# Reading the interface between a helical minibinder and a SnoaL-like protein

The starting design was an 80-residue, three-helix minibinder set against a SnoaL-like domain-containing protein. All structures and outcomes described here came from computation, and none was measured in an experiment.

Target sequence: MGNATITAWCAAGESGDAAAAAVCLAPEVELISPLTAQFRFHGPAAVTDVLASAFEVISDIRFHTQVGEGDTWALFYRGRVKAEELEEAQLLRLNKDGLIREITFFGRPLPALTEVMAGIGPRLLRRQRQPILARIVGLATGPLTAMAKSGEKRILPRADPARKRDTQR

Starting binder: ESLFEQAKRASNAHFKLVKKLVKEQSKAAGGKGVKRNLREVDEVGGDSFKAAVKRTAREMLRNGEDREEAEQLLEEVENL

The predicted pose of the binder on its target:
Amino acid sequence: MGNATITAWCAAGESGDAAAAAVCLAPEVELISPLTAQFRFHGPAAVTDVLASAFEVISDIRFHTQVGEGDTWALFYRGRVKAEELEEAQLLRLNKDGLIREITFFGRPLPALTEVMAGIGPRLLRRQRQPILARIVGLATGPLTAMAKSGEKRILPRADPARKRDTQR
Amino acid sequence: ESLFEQAKRASNAHFKLVKKLVKEQSKAAGGKGVKRNLREVDEVGGDSFKAAVKRTAREMLRNGEDREEAEQLLEEVENL
């Protein structure tokens, strides 16, 4: 399991250090969003902006499982977005120089993922010098995110069978 | 594709995800209120990007900020 790039990448993620993460990136890097295959980010500058935005939104990142060899690695980590627990996986492809040329994200559960989306979008747009679009996206997604969060607190606990037996807490 | 269209598409993707989440939450709670809860999501999110564009442009004009860009946004929203 010894790979210097993977070790440095995980350390950068756990410390929220986008500059350190950027050192691991190939010039041809692509990042694929967990939402749609149509959202791809190309090149180290754009990918670093996404990572920096993500590190502002996701806290307490802890990698717990690494599987891979050669140029293909799957990494699993937990984190938090606001009070929600998040778990994500990354499928990484390395180039011949051992740098990351492709990152595919997968995430769960859905409520945490909607929080991450609402948080990253405006921050990324501001980093890309698009403050007007950032305001627009923030206004468009904020009320919906609040509804999603409200539903988790009001709707699902009422439906959880274990809640009726364990609601001492 | 312009950054405006990309932002619109991203906002719509987020809206669809929230709607799916609320639907599944409502079904897990026994199915009562599914239609009401989905109607609330649609009322909030159905035109939320268009409404956000209009609100932002009007705030810019009121504050005297980037007048030409604000007027361009209002023109673009008419084509949504």
């Amino acid at each position: 399991m010894g790979n210097a790039t993977i070790t440095a990448w995980c350390a950068a993620g756990e410390s929220g250090d986008a500059a350190a993460a950027a050192v691991c990136l190939a010039p041809e890097v692509e990042l694929i969003s967990p939402l749609t295959a149509q959202f791809r980010f190309h090149g180290p500058a754009a990918v670093t902006d996404v990572l920096a935005s993500a590190f502002e939104v996701i806290s307490d990142i802890r990698f717990h499982t690494q599987v891979g060899e050669g140029d293909t690695w799957a990494l699993f980590y937990r984190g938090r977005v606001k009070a929600e627990e998040l778990e994500e996986a990354q499928l990484l492809r390395l180039n011949k120089d051992g740098l990351i040329r492709e990152i595919t994200f997968f995430g769960r559960p859905l409520p945490a993922l909607t929080e991450v989306m609402a948080g990253i979008g405006p921050r990324l747009l501001r980093r890309q010098r698009q403050p007007i679009l950032a305001r627009i996206v923030g206004l468009a997604t904020g009320p919906l995110t609040a509804m999603a969060k409200s539903g988790e607190k009001r709707i699902l606990p009422r439906a959880d069978p274990a809640r009726k037996r364990d609601t001492q807490r | 594709e312009s950054l405006f269209e990309q932002a619109k598409r991203a906002s719509n993707a987020h809206f669809k995800l929230v709607k799916k989440l609320v639907k599944e939450q409502s079904k897990a709670a026994g199915g009562k209120g599914v239609k009401r809860n989905l109607r609330e999501v649609d009322e909030v999110g159905g035109d939320s990007f268009k409404a956000a564009v209009k609100r932002t442009a009007r705030e810019m004009l009121r504050n005297g900020e980037d007048r030409e860009e604000a007027e361009q946004l209002l023109e673009e929203v008419e084509n949504l």

The binder lay across a mostly helical, hydrophobic face of the target. On its first helix, H14 sat among target M117, T141 and L144 and hydrogen-bonded to T145, while binder L17, V18 and L21 covered a patch around target L110, T114 and A148. The second helix followed the target from M147 back to I132, with binder A52 against target I136, L139 and A140. At the edge, binder E59 and E65 formed salt bridges with target R135. The third helix reached target I132 and I136.

Each mutant carried one or more swaps in the binder and was compared with the baseline, the best design up to that point.

## 1. A7G+L17K

A7G+L17K was predicted to weaken binding greatly, and the mutant could not be placed reliably on the target. In the binder's first helix, A7 had only grazed target L133 and V137, whereas L17 had rested against target L110 and T114. Lysine would bring a charge to that largely nonpolar patch, and glycine tends to destabilize helices. Either swap could have been responsible.

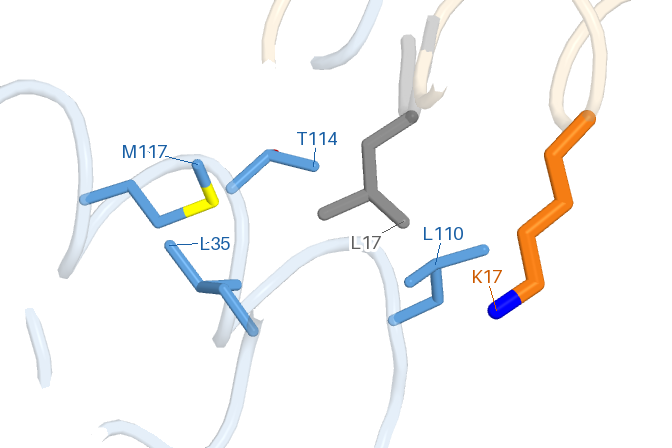
L17K overlaid on the earlier pose near target L35, L110, T114 and M117, with the old side chain gray, the new one orange and target residues blue. The close-ups each come from a single predicted structure, whose polar contacts are dashed; the discussion ignores those that don't recur across predictions.

## 2. L73A

L73A ranked far worse than the baseline. This leucine in the binder's third helix had leaned on target I136; the alanine met I132 instead, and the binder shifted. Binder H14 lost target M117, T141 and its hydrogen bond to T145, gaining one to the backbone of A140. The larger side chain probably acted as a prop that kept the distant first helix in register.

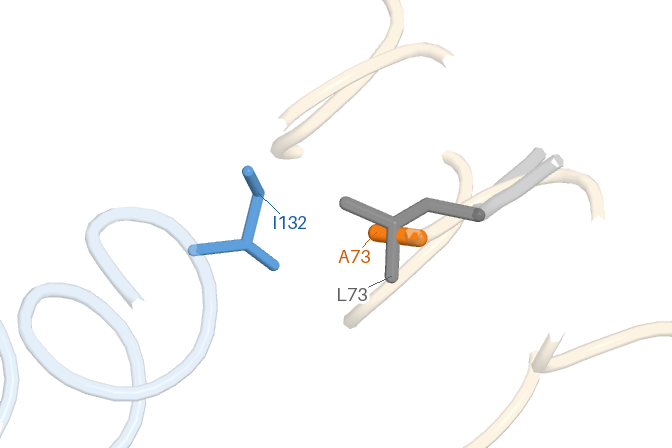
L73A beside target I132, with the old binder overlaid on the new pose.

## 3. S11M+A52V

With S11M+A52V, computed binding fell sharply and no dependable pose emerged. Binder S11 had skimmed target V137, A140 and T141, and binder A52 had nestled against target I136, L139 and A140. Both swaps added bulk where the helices approached closely, so crowding was a plausible cause, though it could not be assigned to either site.

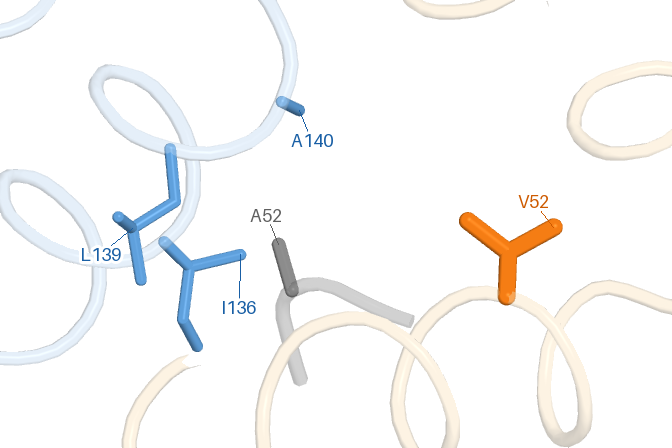
A52V overlaid on the earlier pose among target I136, L139 and A140.

## 4. H14D

H14D was predicted to weaken binding severely, leaving the binder without a credible placement. The histidine had combined a hydrogen bond to target T145 with a ring that lay against M117, T141 and L144. Aspartate is shorter, lacks that flat surface and is costly to remove from water, which likely made it a poor match for this mostly nonpolar pocket.

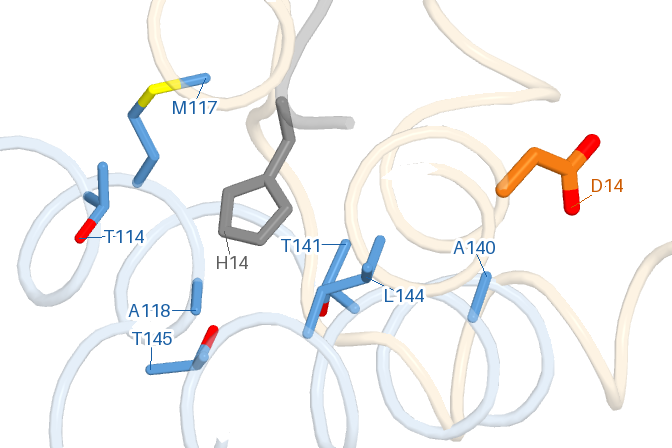
H14D overlaid on the earlier pose amid target T114, M117, A118, A140, T141, L144 and T145.

## 5. S11D+F49Y

The S11D+F49Y mutant ranked far below the baseline, and its position on the target was uncertain. Aspartate replaced the binder serine that had lain close to target V137, A140 and T141. Tyrosine added a hydroxyl to a second-helix ring that had contacted target I136 and A140. Each may have pushed a polar group into a greasy seam with no good partner.

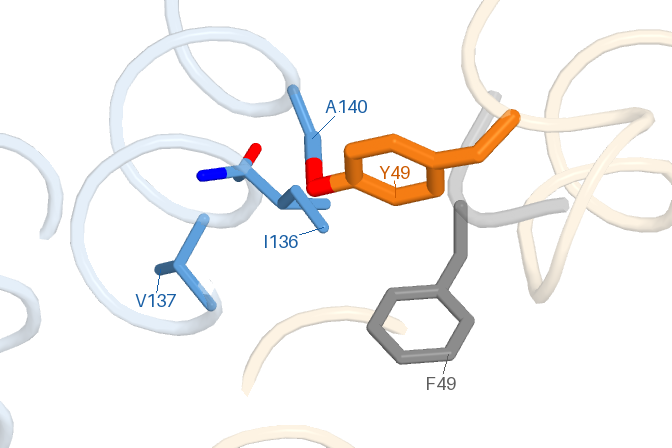
F49Y near target I136, V137 and A140.

## 6. V53W

V53W sent computed binding steeply down, with no trustworthy pose. The valine, in the binder's second helix, had touched target I136. Tryptophan is hydrophobic too, but its rigid double ring was probably too large for the space between binder and target.

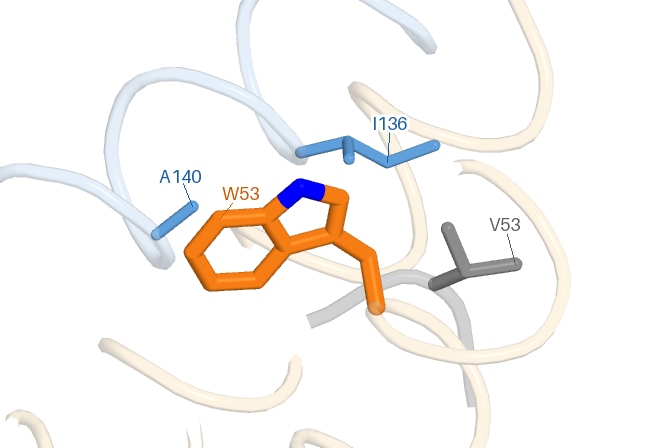
V53W overlaid on the earlier pose next to target I136 and A140.

## 7. E69R

E69R was predicted to strengthen binding and became the baseline. The glutamate in the binder's third helix had lain against target I132, which the arginine only brushed. Binder L3 moved from target Q130 to I132 and L133, and binder Q6 also reached L133, while binder Q25 let go of target E152 and I155. The arginine gained no salt bridge to the target, and the contacts did not clearly explain the improvement.

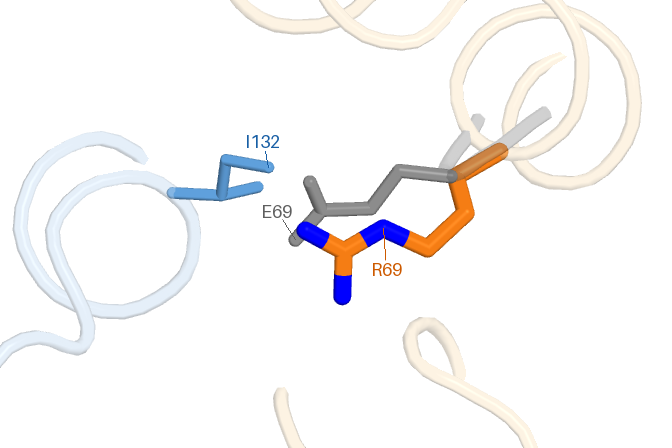
E69R beside target I132.

## 8. H14K+M60Q

For H14K+M60Q, computed binding dropped a long way and no convincing complex formed. In the baseline, binder H14 had hydrogen-bonded to target T145 and the backbone of T114, in a pocket also lined by M117, A118, T141 and L144. Binder M60 had covered target I132. As with aspartate, a charged, ringless residue at position 14 probably fitted badly, although the more polar glutamine at 60 may have contributed.

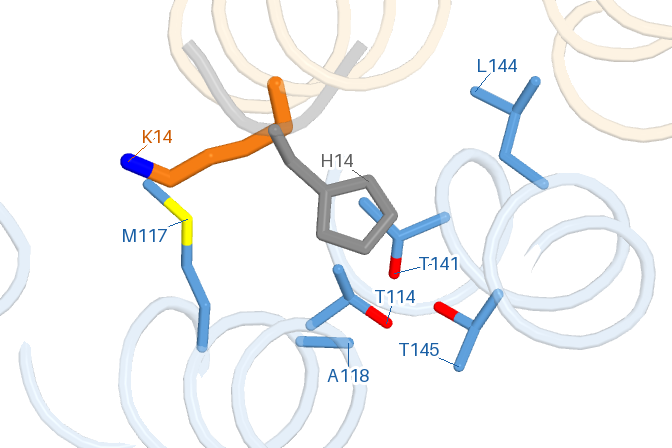
H14K overlaid on the earlier pose within target T114, M117, A118, T141, L144 and T145.

## 9. L21S+A29L

L21S+A29L ranked better and was carried forward alongside E69R. At binder position 21, serine kept the leucine's contact with target L110 but gave up P111. At 29, the new leucine met target R158, where alanine had met I155. Further along the same helix, binder A13 gained target M117 and binder L17 gained target L113. A smaller residue at 21 may have let the helix settle closer, but the two swaps were never separated.

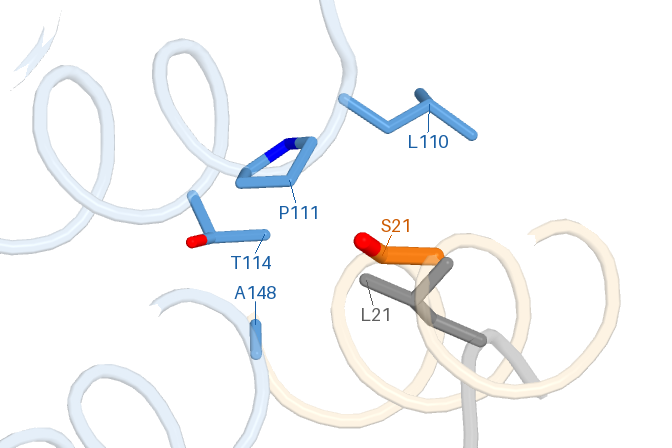
L21S near target L110, P111, T114 and A148.

## 10. S11V+F15R

Computed binding went down with S11V+F15R. The valine made fuller contact with target V137 and A140 than serine had, and the arginine still reached target L144, as phenylalanine had. However, binder H14 lost its contact with target T145 and its backbone hydrogen bond to T114, and binder A13 lost target M117. Changing the histidine's neighbors seemed to unseat it, whether through bulk at 11 or charge at 15.

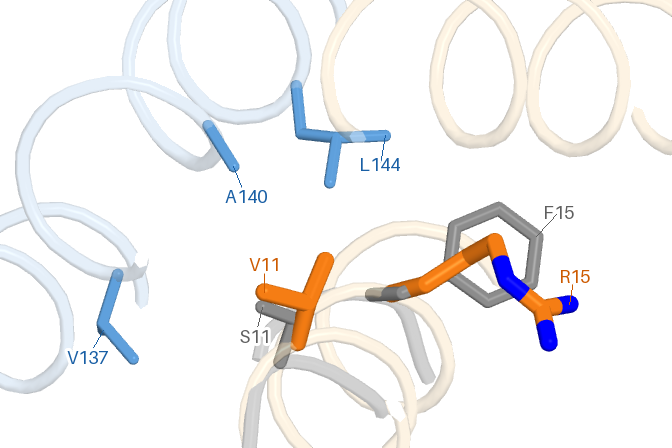
S11V+F15R against target V137, A140 and L144.

## 11. V53L

V53L left predicted binding essentially unchanged, so the baseline kept its valine. Leucine pressed on target I136, which valine had only grazed in this baseline. Meanwhile binder L73 lost I136, and binder T56 and L29 lost target R135 and R158, respectively. The site apparently had room for leucine, unlike tryptophan, but the gain seemed to be offset by those losses.

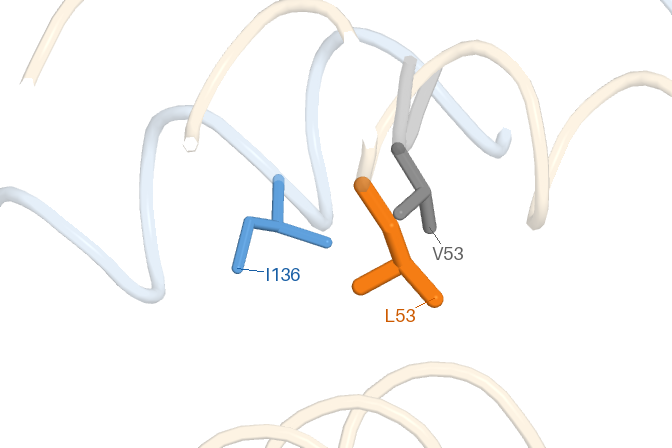
V53L next to target I136.

## 12. R55F

R55F was predicted to weaken binding. Arginine and phenylalanine at this second-helix position both lay against target L139, and no other contacts changed, so the contacts offered no explanation. One possibility was that arginine suited a partly exposed site, covering the leucine with its aliphatic stem while keeping its charge in water.

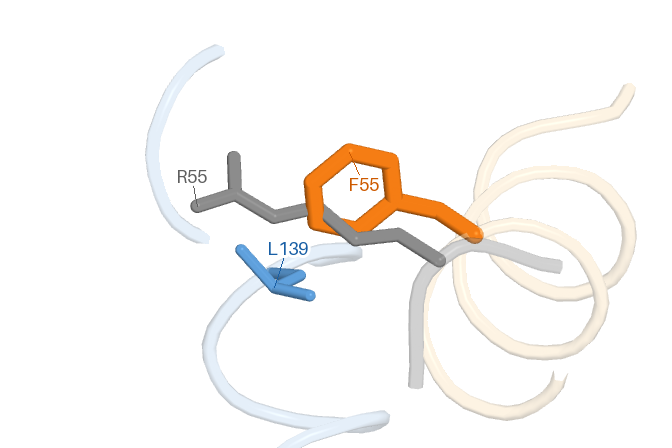
R55F beside target L139, with the old binder overlaid on the new pose.

## 13. A10F+E40L

The A10F+E40L mutant ranked about level with the baseline and was not kept. Binder A10 had scarcely reached target V137, but phenylalanine filled a hollow formed by target L35, F39, M117, G121 and V137. The leucine at 40 only skimmed target M147, which glutamate had contacted more fully. Binder Q25 gained a hydrogen bond to the backbone of target E152, while binder A13, H14 and L29 lost contacts with target M117, T145 and R158, respectively. Gains and losses may have cancelled.

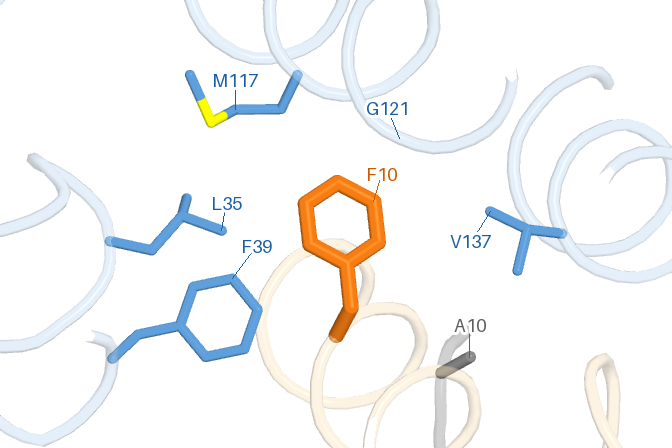
A10F among target L35, F39, M117, G121 and V137.

## 14. A10F+V44T

A10F+V44T raised computed binding and became the new baseline. The phenylalanine occupied the same hollow as before. In the binder's second helix, threonine retained valine's contacts with target L144 and M147 but lost P143. The pose shifted: binder R9 gained target F39, binder L17 gained target L110, and binder L3 returned to target Q130 as the contacts with I132 and L133 near the binder's N-terminus fell away. Filling the hollow plausibly helped, but A10F had brought no net gain with E40L, so the credit belonged to the pair.

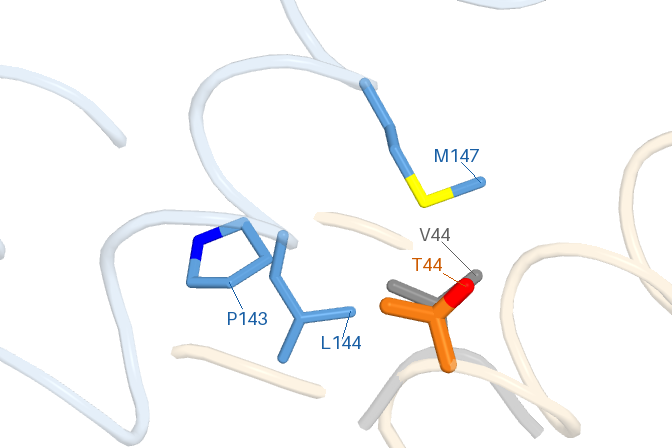
V44T near target P143, L144 and M147.

## 15. F10L+L73F

F10L+L73F ranked worse than the baseline. Leucine at binder position 10 kept target M117, G121 and V137 but fell short of L35 and F39. Phenylalanine at 73 retained target I136 and added I132 and L133. Binder H14 and L29 also gained contacts, but binder E65 lost its salt bridge to target R135, and binder N37 lost target L156. The underfilled hollow, the extra bulk at 73, or both may have outweighed the additions.

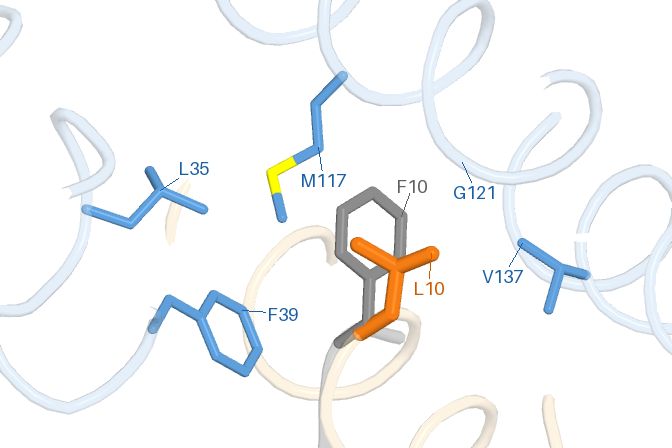
F10L among target L35, F39, M117, G121 and V137.

## The resulting design and the target's preferences

The best design overall came from mutant 14 and carried A10F+L21S+A29L+V44T+E69R. It ranked far better than the start, and its interface was predicted with confidence.

Final binder: ESLFEQAKRFSNAHFKLVKKSVKEQSKALGGKGVKRNLREVDETGGDSFKAAVKRTAREMLRNGEDRERAEQLLEEVENL

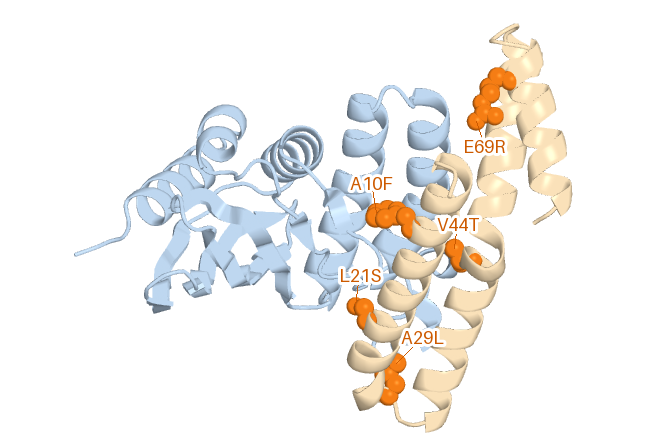
The whole final complex, with the target pale blue, the binder pale orange and side chains that differ from the start as orange spheres.

The predictions favored histidine at binder position 14, pairing ring contact with hydrogen bonds to target T114 and T145. Around it, the best design had an aromatic residue at 10, reaching target L35 and F39, and hydrophobic side chains at 15, 17 and 18 over target L110, T114 and L144. Serine at 21, leucine at 29 and threonine at 44 were favored only as members of pairs, whereas arginine at 69 helped on its own.

Along target I136, L139 and A140, the models preferred a close, nonpolar fit: valine or leucine at binder 53 and leucine at 73, with the original A52 and F49 retained. At the rim, they favored arginine over phenylalanine at 55, and the best design kept acidic residues at 59 and 65 opposite target R135.

The predictions argued most clearly against aspartate at binder 14, tryptophan at 53 and alanine at 73. On the weaker evidence of paired swaps, they also discouraged new charges along the first helix's contact face and anything larger than serine at 11 or alanine at 52.